The surface covered by the binder was a face of the β-sheet of RsfS, a ribosomal silencing factor from the Terrabacteria group. It combined a hydrophobic patch with acidic side chains and was bordered by loops and helical residues. The binder was a nanobody of 125 residues, numbered sequentially along its chain rather than by an antibody scheme. All structures and binding outcomes described here were computed, and none was measured.

Target sequence: MTSREKALAIARAAEAKKAADVVILDMEGLTLIADYFVICHGQNPIHVRAIADGVEEDLAEQGQMPSHREGYDAARWVLLDFDDVVLHVFLAAEREYYALERLWGDARRLELESLPGS

Starting nanobody: EVQLVESGGGLVQPGGSLTLSCAASGFNLVRAGQAWYRQAPGKKRELVAGINVFRITNYMDSVKGRFTISRDNAKNSVYLQMNSLRAEDTAVYYCATDKGTFFGLVDDEDDYDLWGQGTLVTVSS

This is the structural model for those sequences.
Amino acid sequence: MTSREKALAIARAAEAKKAADVVILDMEGLTLIADYFVICHGQNPIHVRAIADGVEEDLAEQGQMPSHREGYDAARWVLLDFDDVVLHVFLAAEREYYALERLWGDARRLELESLPGS
Amino acid sequence: EVQLVESGGGLVQPGGSLTLSCAASGFNLVRAGQAWYRQAPGKKRELVAGINVFRITNYMDSVKGRFTISRDNAKNSVYLQMNSLRAEDTAVYYCATDKGTFFGLVDDEDDYDLWGQGTLVTVSS
Repeated sequence: MTSREKALAIARAAEAKKAADVVILDMEGLTLIADYFVICHGQNPIHVRAIADGVEEDLAEQGQMPSHREGYDAARWVLLDFDDVVLHVFLAAEREYYALERLWGDARRLELESLPGS
Repeated sequence: EVQLVESGGGLVQPGGSLTLSCAASGFNLVRAGQAWYRQAPGKKRELVAGINVFRITNYMDSVKGRFTISRDNAKNSVYLQMNSLRAEDTAVYYCATDKGTFFGLVDDEDDYDLWGQGTLVTVSS
């Protein structure tokens, strides 16, 4: 599975759990942390945890496990580290406050419908 | 040997500026967050500014708008630009790095496990 295919799979899994405003940032050449960030938010902490759980379960069925998880208990900003792709699940207020997408505004965005399906 | 080394401290007049540097050796800063703390004589050490692996920053209220934390991964260094310095900014300033978490913005000294020796900043009229 390529980094791009993994990012799309993560984004689709988040959408299946009703994550809001799912965005994929292409981080190649901008940071050494990952090739892609997937960013979304949930309506409340329970929903944020459900999105994170759903993505983790769906990717596990595809043989992809996160190497690291942060922020799950507080559920204001949950991070799943899939090595070359990092998923960020925020509460809406935290998403706006930290403004990660603005900070990395030079990153190209991938569209879910603009890439070939697998 | 892993270590953090601060530099750039000194004597400056009120309203002046200083740039503190913190160079990491023996490890890369890329997957860790960093912070600047300060300690004045007879006071508890306090968080001044933090930056995480995503370059998201936080600042204590009294330094917002005057201090800027930044990181240069190519130079393996973190910086604190201090402008409009005041007498109450006089302290020993410490650089710290976390345990390799992504969120190194948490205001908890226990999240930072590697500390520099400190650099003295004196703001005197």

The nanobody met the target through V30 and R31 in CDR1, F54, R55 and I56 in CDR2, and F102 and F103 in CDR3. Each variant was built on, and compared with, the baseline, meaning the best design up to that point.

## Variant 1: F54G

Binder F54 rested against target F37, W77, L79, H88 and L100, and its backbone hydrogen-bonded to W104. Swapping it for glycine greatly reduced predicted binding. No reliable pose emerged, probably because removing the ring left the hydrophobic patch uncovered and loosened the loop.

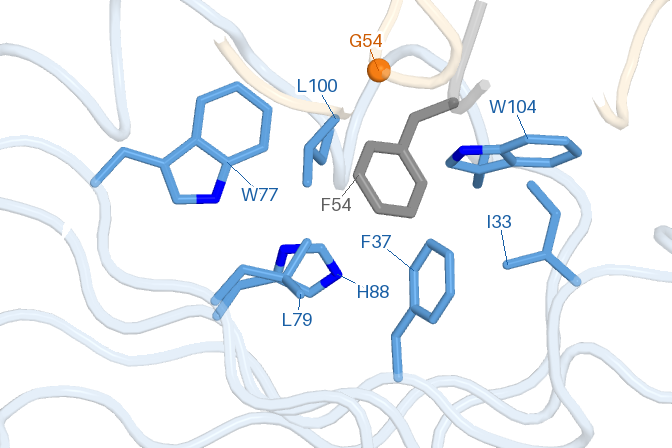
F54G is shown with the old side chain in gray, the new residue in orange, and target residues including F37, W77 and H88 in blue. Throughout, dashed lines are the polar contacts of just the one model drawn; the text follows the consensus of the predictions, so the two can differ.

## Variant 2: R31L

Leucine replaced binder R31, which formed a salt bridge with target D81. The variant was far inferior by the score and could not be placed with confidence. Leucine carries no charge, so the likely cost was the lost pairing with the carboxylate.

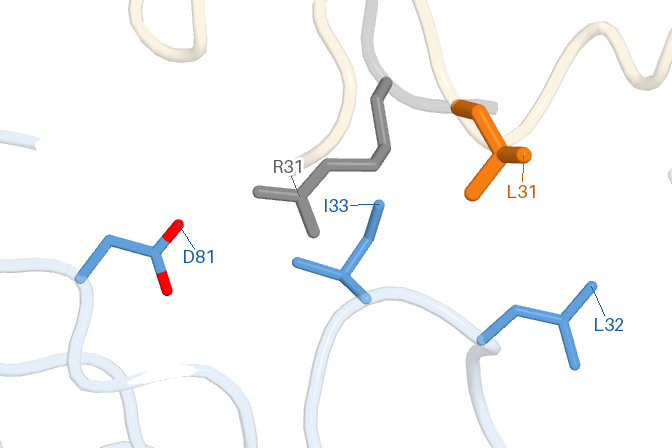
R31L is shown beside target L32, I33 and D81.

## Variant 3: F54L

This swap exchanged the binder's ring against target F37, W77 and their neighbors for a branched aliphatic chain. Predicted binding was sharply reduced, and the pose was uncertain. Hydrophobicity alone appeared insufficient without the reach and flat face of phenylalanine.

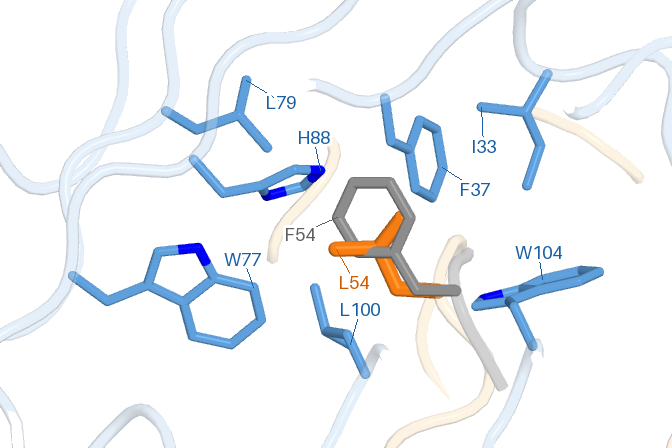
F54L is shown among target F37, W77, L79 and H88.

## Variant 4: R31K

Lysine took the place of the CDR1 arginine paired with target D81. Predicted binding improved, and this variant became the baseline. K31 kept the salt bridge and added a hydrogen bond to the backbone of target D83, suggesting that its compact charged tip fitted this acidic edge better. Elsewhere, binder F54 reached target I33 and binder T101 hydrogen-bonded to E70, while binder F102 stopped packing against E70.

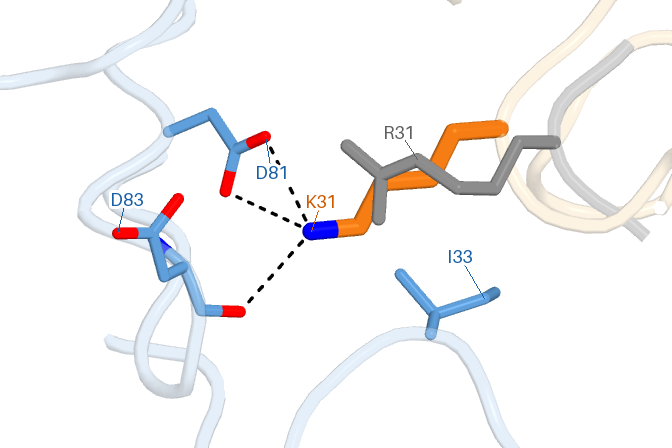
R31K is shown with target I33, D81 and D83.

## Variant 5: G104P

Binder G104, in CDR3, only grazed target E70. With proline there, the design was far inferior by the score and had no dependable pose. So slight a contact could not explain the result, but proline may have forbidden a backbone shape that glycine allowed.

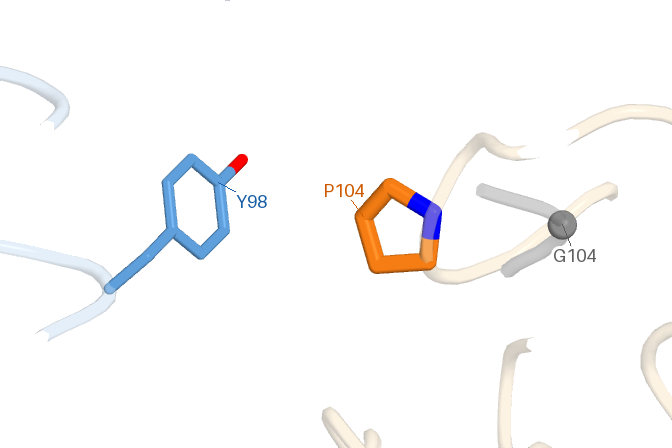
G104P is laid onto the earlier design's pose, near target Y98.

## Variant 6: F54N

Asparagine replaced binder F54, which now touched target I33 as well as the patch around W77. Predicted binding was greatly reduced, leaving no trustworthy model of the complex. A short polar amide was presumably a poor partner for this largely nonpolar surface.

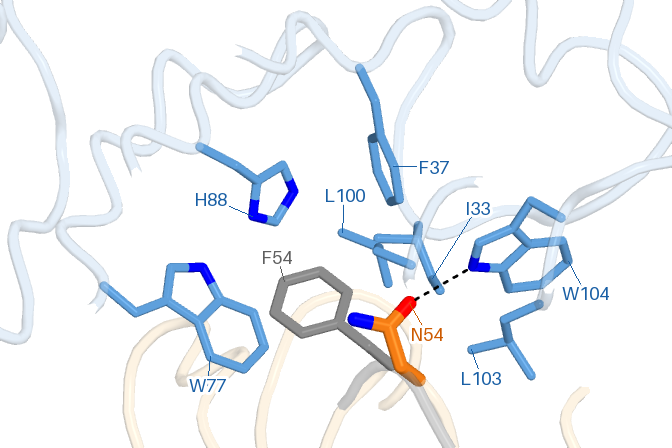
F54N is shown among target I33, F37, W77 and H88.

## Variant 7: N52L

Binder N52, a CDR2 residue with no lasting target contact, was changed to leucine. The variant proved far inferior by the score, and its placement was unresolved. Contacts offered no explanation, although asparagine often supports a turn through internal hydrogen bonds and might have helped position F54.

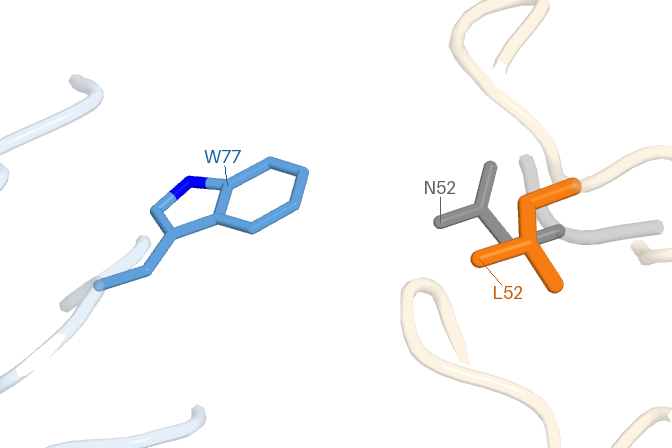
N52L is shown near target W77.

## Variant 8: F102Y

Binder F102 lay against target H68, L79 and D81, with a backbone hydrogen bond to E70. Tyrosine in its place was superior by the score and joined K31 in the baseline. Y102 retained those contacts and added a hydrogen bond to D81, the probable source of the gain. Binder K31 also packed against target I33 and bonded to its backbone, and the F54 backbone again bonded to target W104.

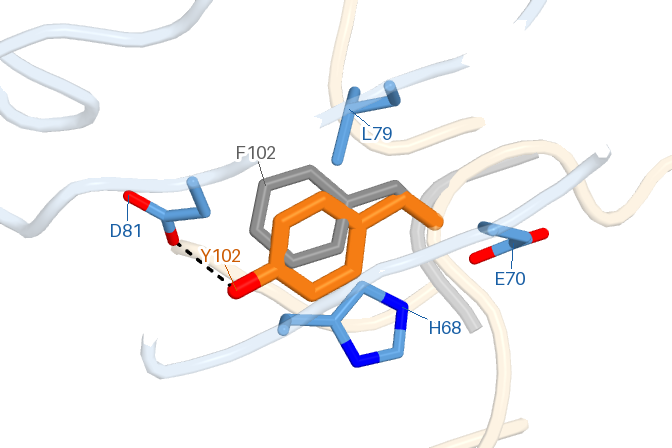
F102Y is shown with target H68, E70, L79 and D81.

## Variant 9: T101S

In this baseline, binder T101 made only glancing contact with target E70. Swapping it for serine left predicted binding essentially unchanged, so the baseline kept threonine. S101 did hydrogen-bond to E70, but such a bond may gain little when it merely replaces bonds to water.

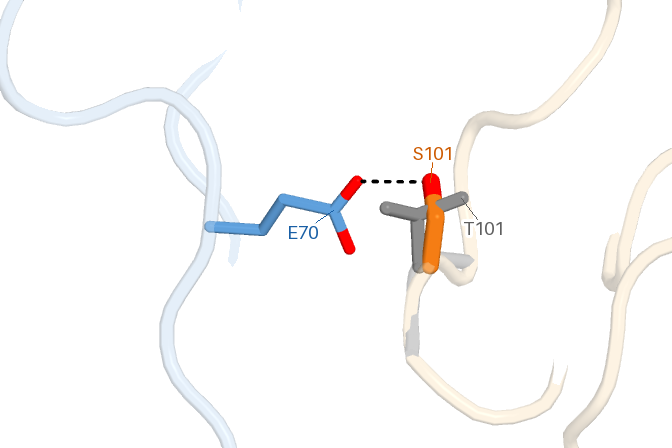
T101S is shown beside target E70.

## Variant 10: T101S and F103L

The serine swap was next combined with leucine at binder F103, whose ring touched target E70, W77 and L79 and whose backbone bonded to E70. Predicted binding improved, and both swaps entered the baseline. S101 hydrogen-bonded to E70, while L103 kept the E70 and W77 contacts but no longer reached L79. Binder F54 also lost touch with target L100. Since serine alone had been neutral, the gain seemed to come from leucine, by itself or together with serine, perhaps through an easier fit against the sheet.

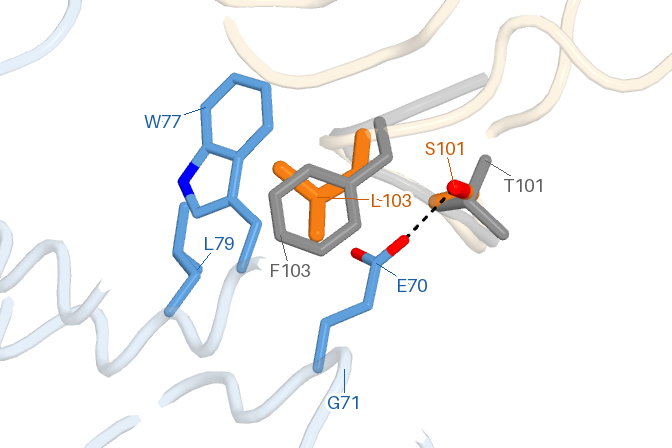
F103L and T101S are shown with target E70, G71, W77 and L79.

## Variant 11: Y102R

Arginine replaced binder Y102, which packed against target H68, L79 and D81 and hydrogen-bonded to D81 and E70. Predicted binding was greatly reduced. R102 formed a salt bridge with D81 and held the H68, L79 and E70 contacts, but lost the packing against D81. The charge pair apparently could not make up for the ring, possibly because binder K31 already engaged that carboxylate.

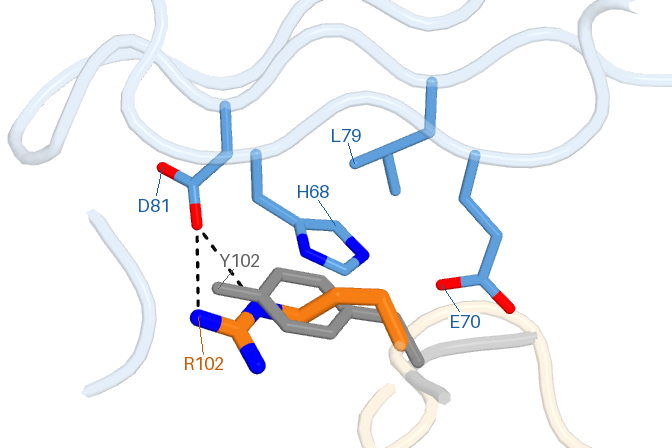
Y102R is shown against target H68, E70, L79 and D81.

## Variant 12: F54W

Binder F54, by now surrounded by target I33, F37, W77, L79, V86 and H88, was enlarged to tryptophan. The result was far inferior by the score. W54 kept all these neighbors and the backbone bond to target W104, and even added L100, so the contacts did not account for the decline. The larger ring may have fitted only with strain.

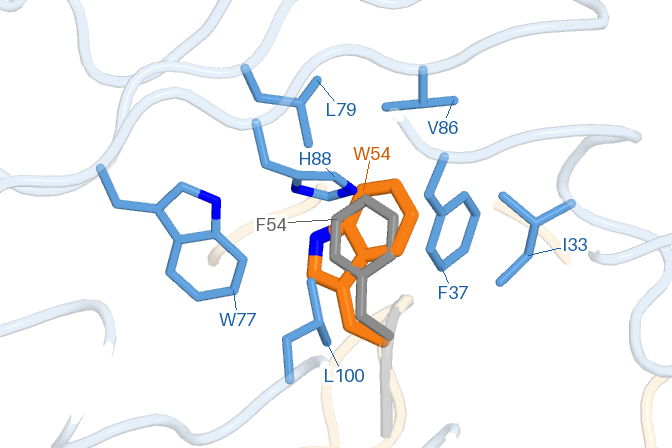
F54W is shown among target F37, W77, V86, H88 and L100.

## Variant 13: F54L and R55G

Leucine replaced binder F54 in the hydrophobic patch, and glycine replaced R55, which leaned on target W104. Together they sharply reduced predicted binding. L54 touched only W77 and G55 made no stable contact, although binder L103 reached target L79. The earlier leucine variant suggested that losing the ring was damaging enough, so the cost of R55G remained unknown.

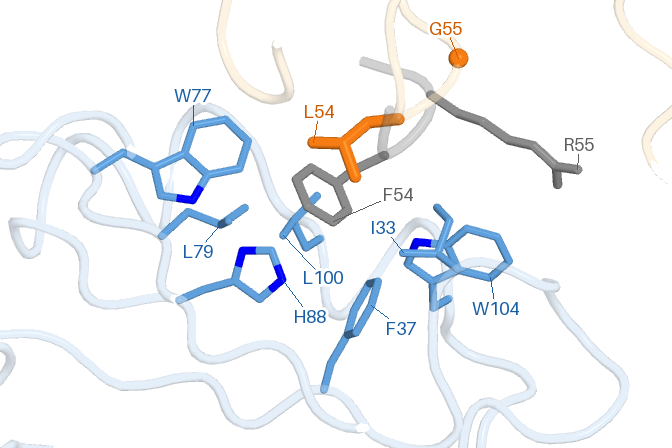
F54L and R55G are shown with target F37, W77, L79 and W104.

## Variant 14: F54Y and S101N

This variant added a hydroxyl to binder F54 in the hydrophobic patch and put asparagine at S101, a hydrogen-bond partner of target E70. It was far inferior by the score. Y54 retained most of the packing, traded target V86 for L100 and hydrogen-bonded to H88, but neither it nor binder R55 still engaged W104. N101 lay against E70 without the hydrogen bond. Either a buried hydroxyl or the longer amide could have been responsible.

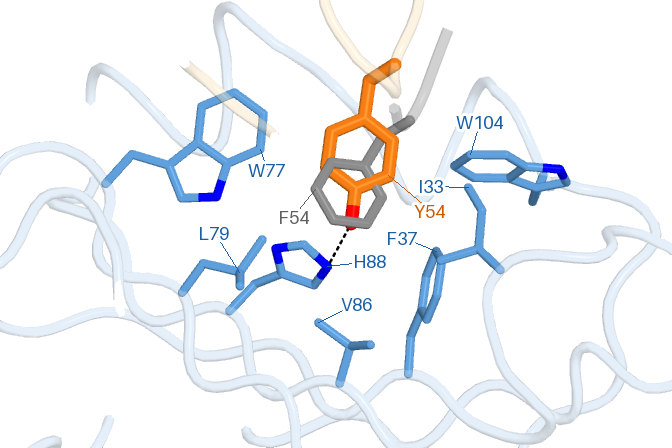
F54Y is shown among target F37, W77, V86, H88 and W104.

## Variant 15: S101N and Y102Q

Asparagine replaced binder S101, bonded to target E70, and glutamine replaced Y102, which covered H68, L79 and D81. Predicted binding was greatly reduced. N101 merely brushed H68, and Q102 brushed H68 and E70. Binder K31 lost its salt bridge to D81, and V30 lost contact with target I33.

CDR3 also seemed to shift: binder L103 packed against D81 instead of E70, the G104 backbone bonded to E70, and L105 met target Y98. Loss of the ring plausibly unseated the loop, but neither swap was tested alone.

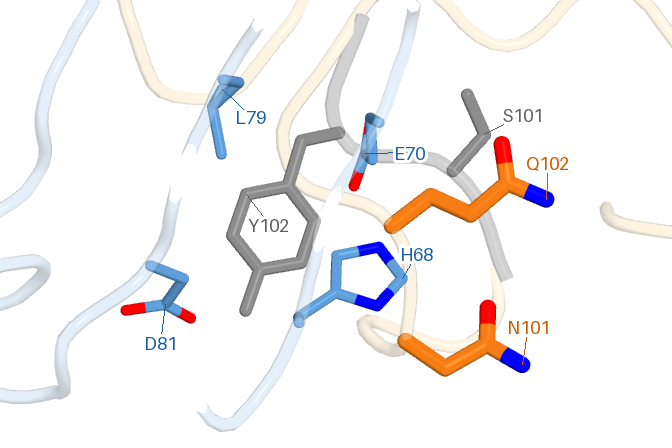
Y102Q and S101N are shown with target H68, E70, L79 and D81.

## Variant 16: F54M

Methionine replaced the binder ring lying among target I33, F37, W77, L79, V86 and H88. Predicted binding was reduced, though not drastically. M54 kept F37, W77, H88 and the backbone bond to W104 but gave up I33, L79 and V86, while binder L103 picked up L79. The flexible chain probably imitated part of the ring without filling its space.

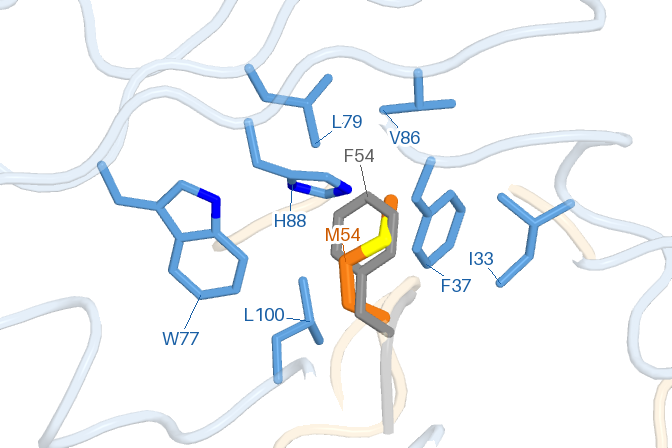
F54M is shown among target I33, F37, W77, L79, V86 and H88.

## The resulting design

The best design was variant 10, which carried R31K, T101S, F102Y and F103L. It was far superior to the start by the score, and its interface was predicted with confidence.

Final nanobody: EVQLVESGGGLVQPGGSLTLSCAASGFNLVKAGQAWYRQAPGKKRELVAGINVFRITNYMDSVKGRFTISRDNAKNSVYLQMNSLRAEDTAVYYCATDKGSYLGLVDDEDDYDLWGQGTLVTVSS

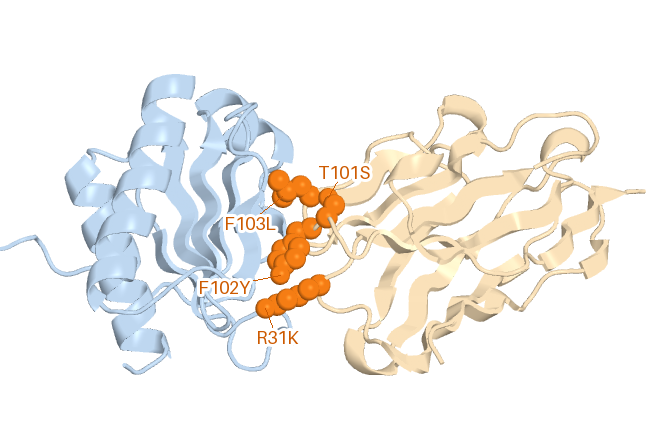
The whole final complex is shown with the target in pale blue, the binder in pale orange, and side chains that differ from the start as orange spheres.

On the hydrophobic patch around target F37, W77 and H88, the predictions favored phenylalanine at binder position 54 over every smaller, larger or more polar residue tried. Around it, binder V30 and V53 covered target I33, R55 rested on W104, and I56 met W77, Y98 and L100, although none of these was varied alone.

At the acidic edge, the predictions favored lysine at binder position 31 and tyrosine at 102, which offered target D81 a charge and a hydrogen bond, respectively. Target E70 was held by the binder backbone at 102 and 103, and leucine at 103 was preferred alongside serine at 101. The changes to avoid were replacing F54, removing the charge at 31 or the ring at 102, and placing leucine at 52 or proline at 104, where loop shape probably mattered more than direct contact.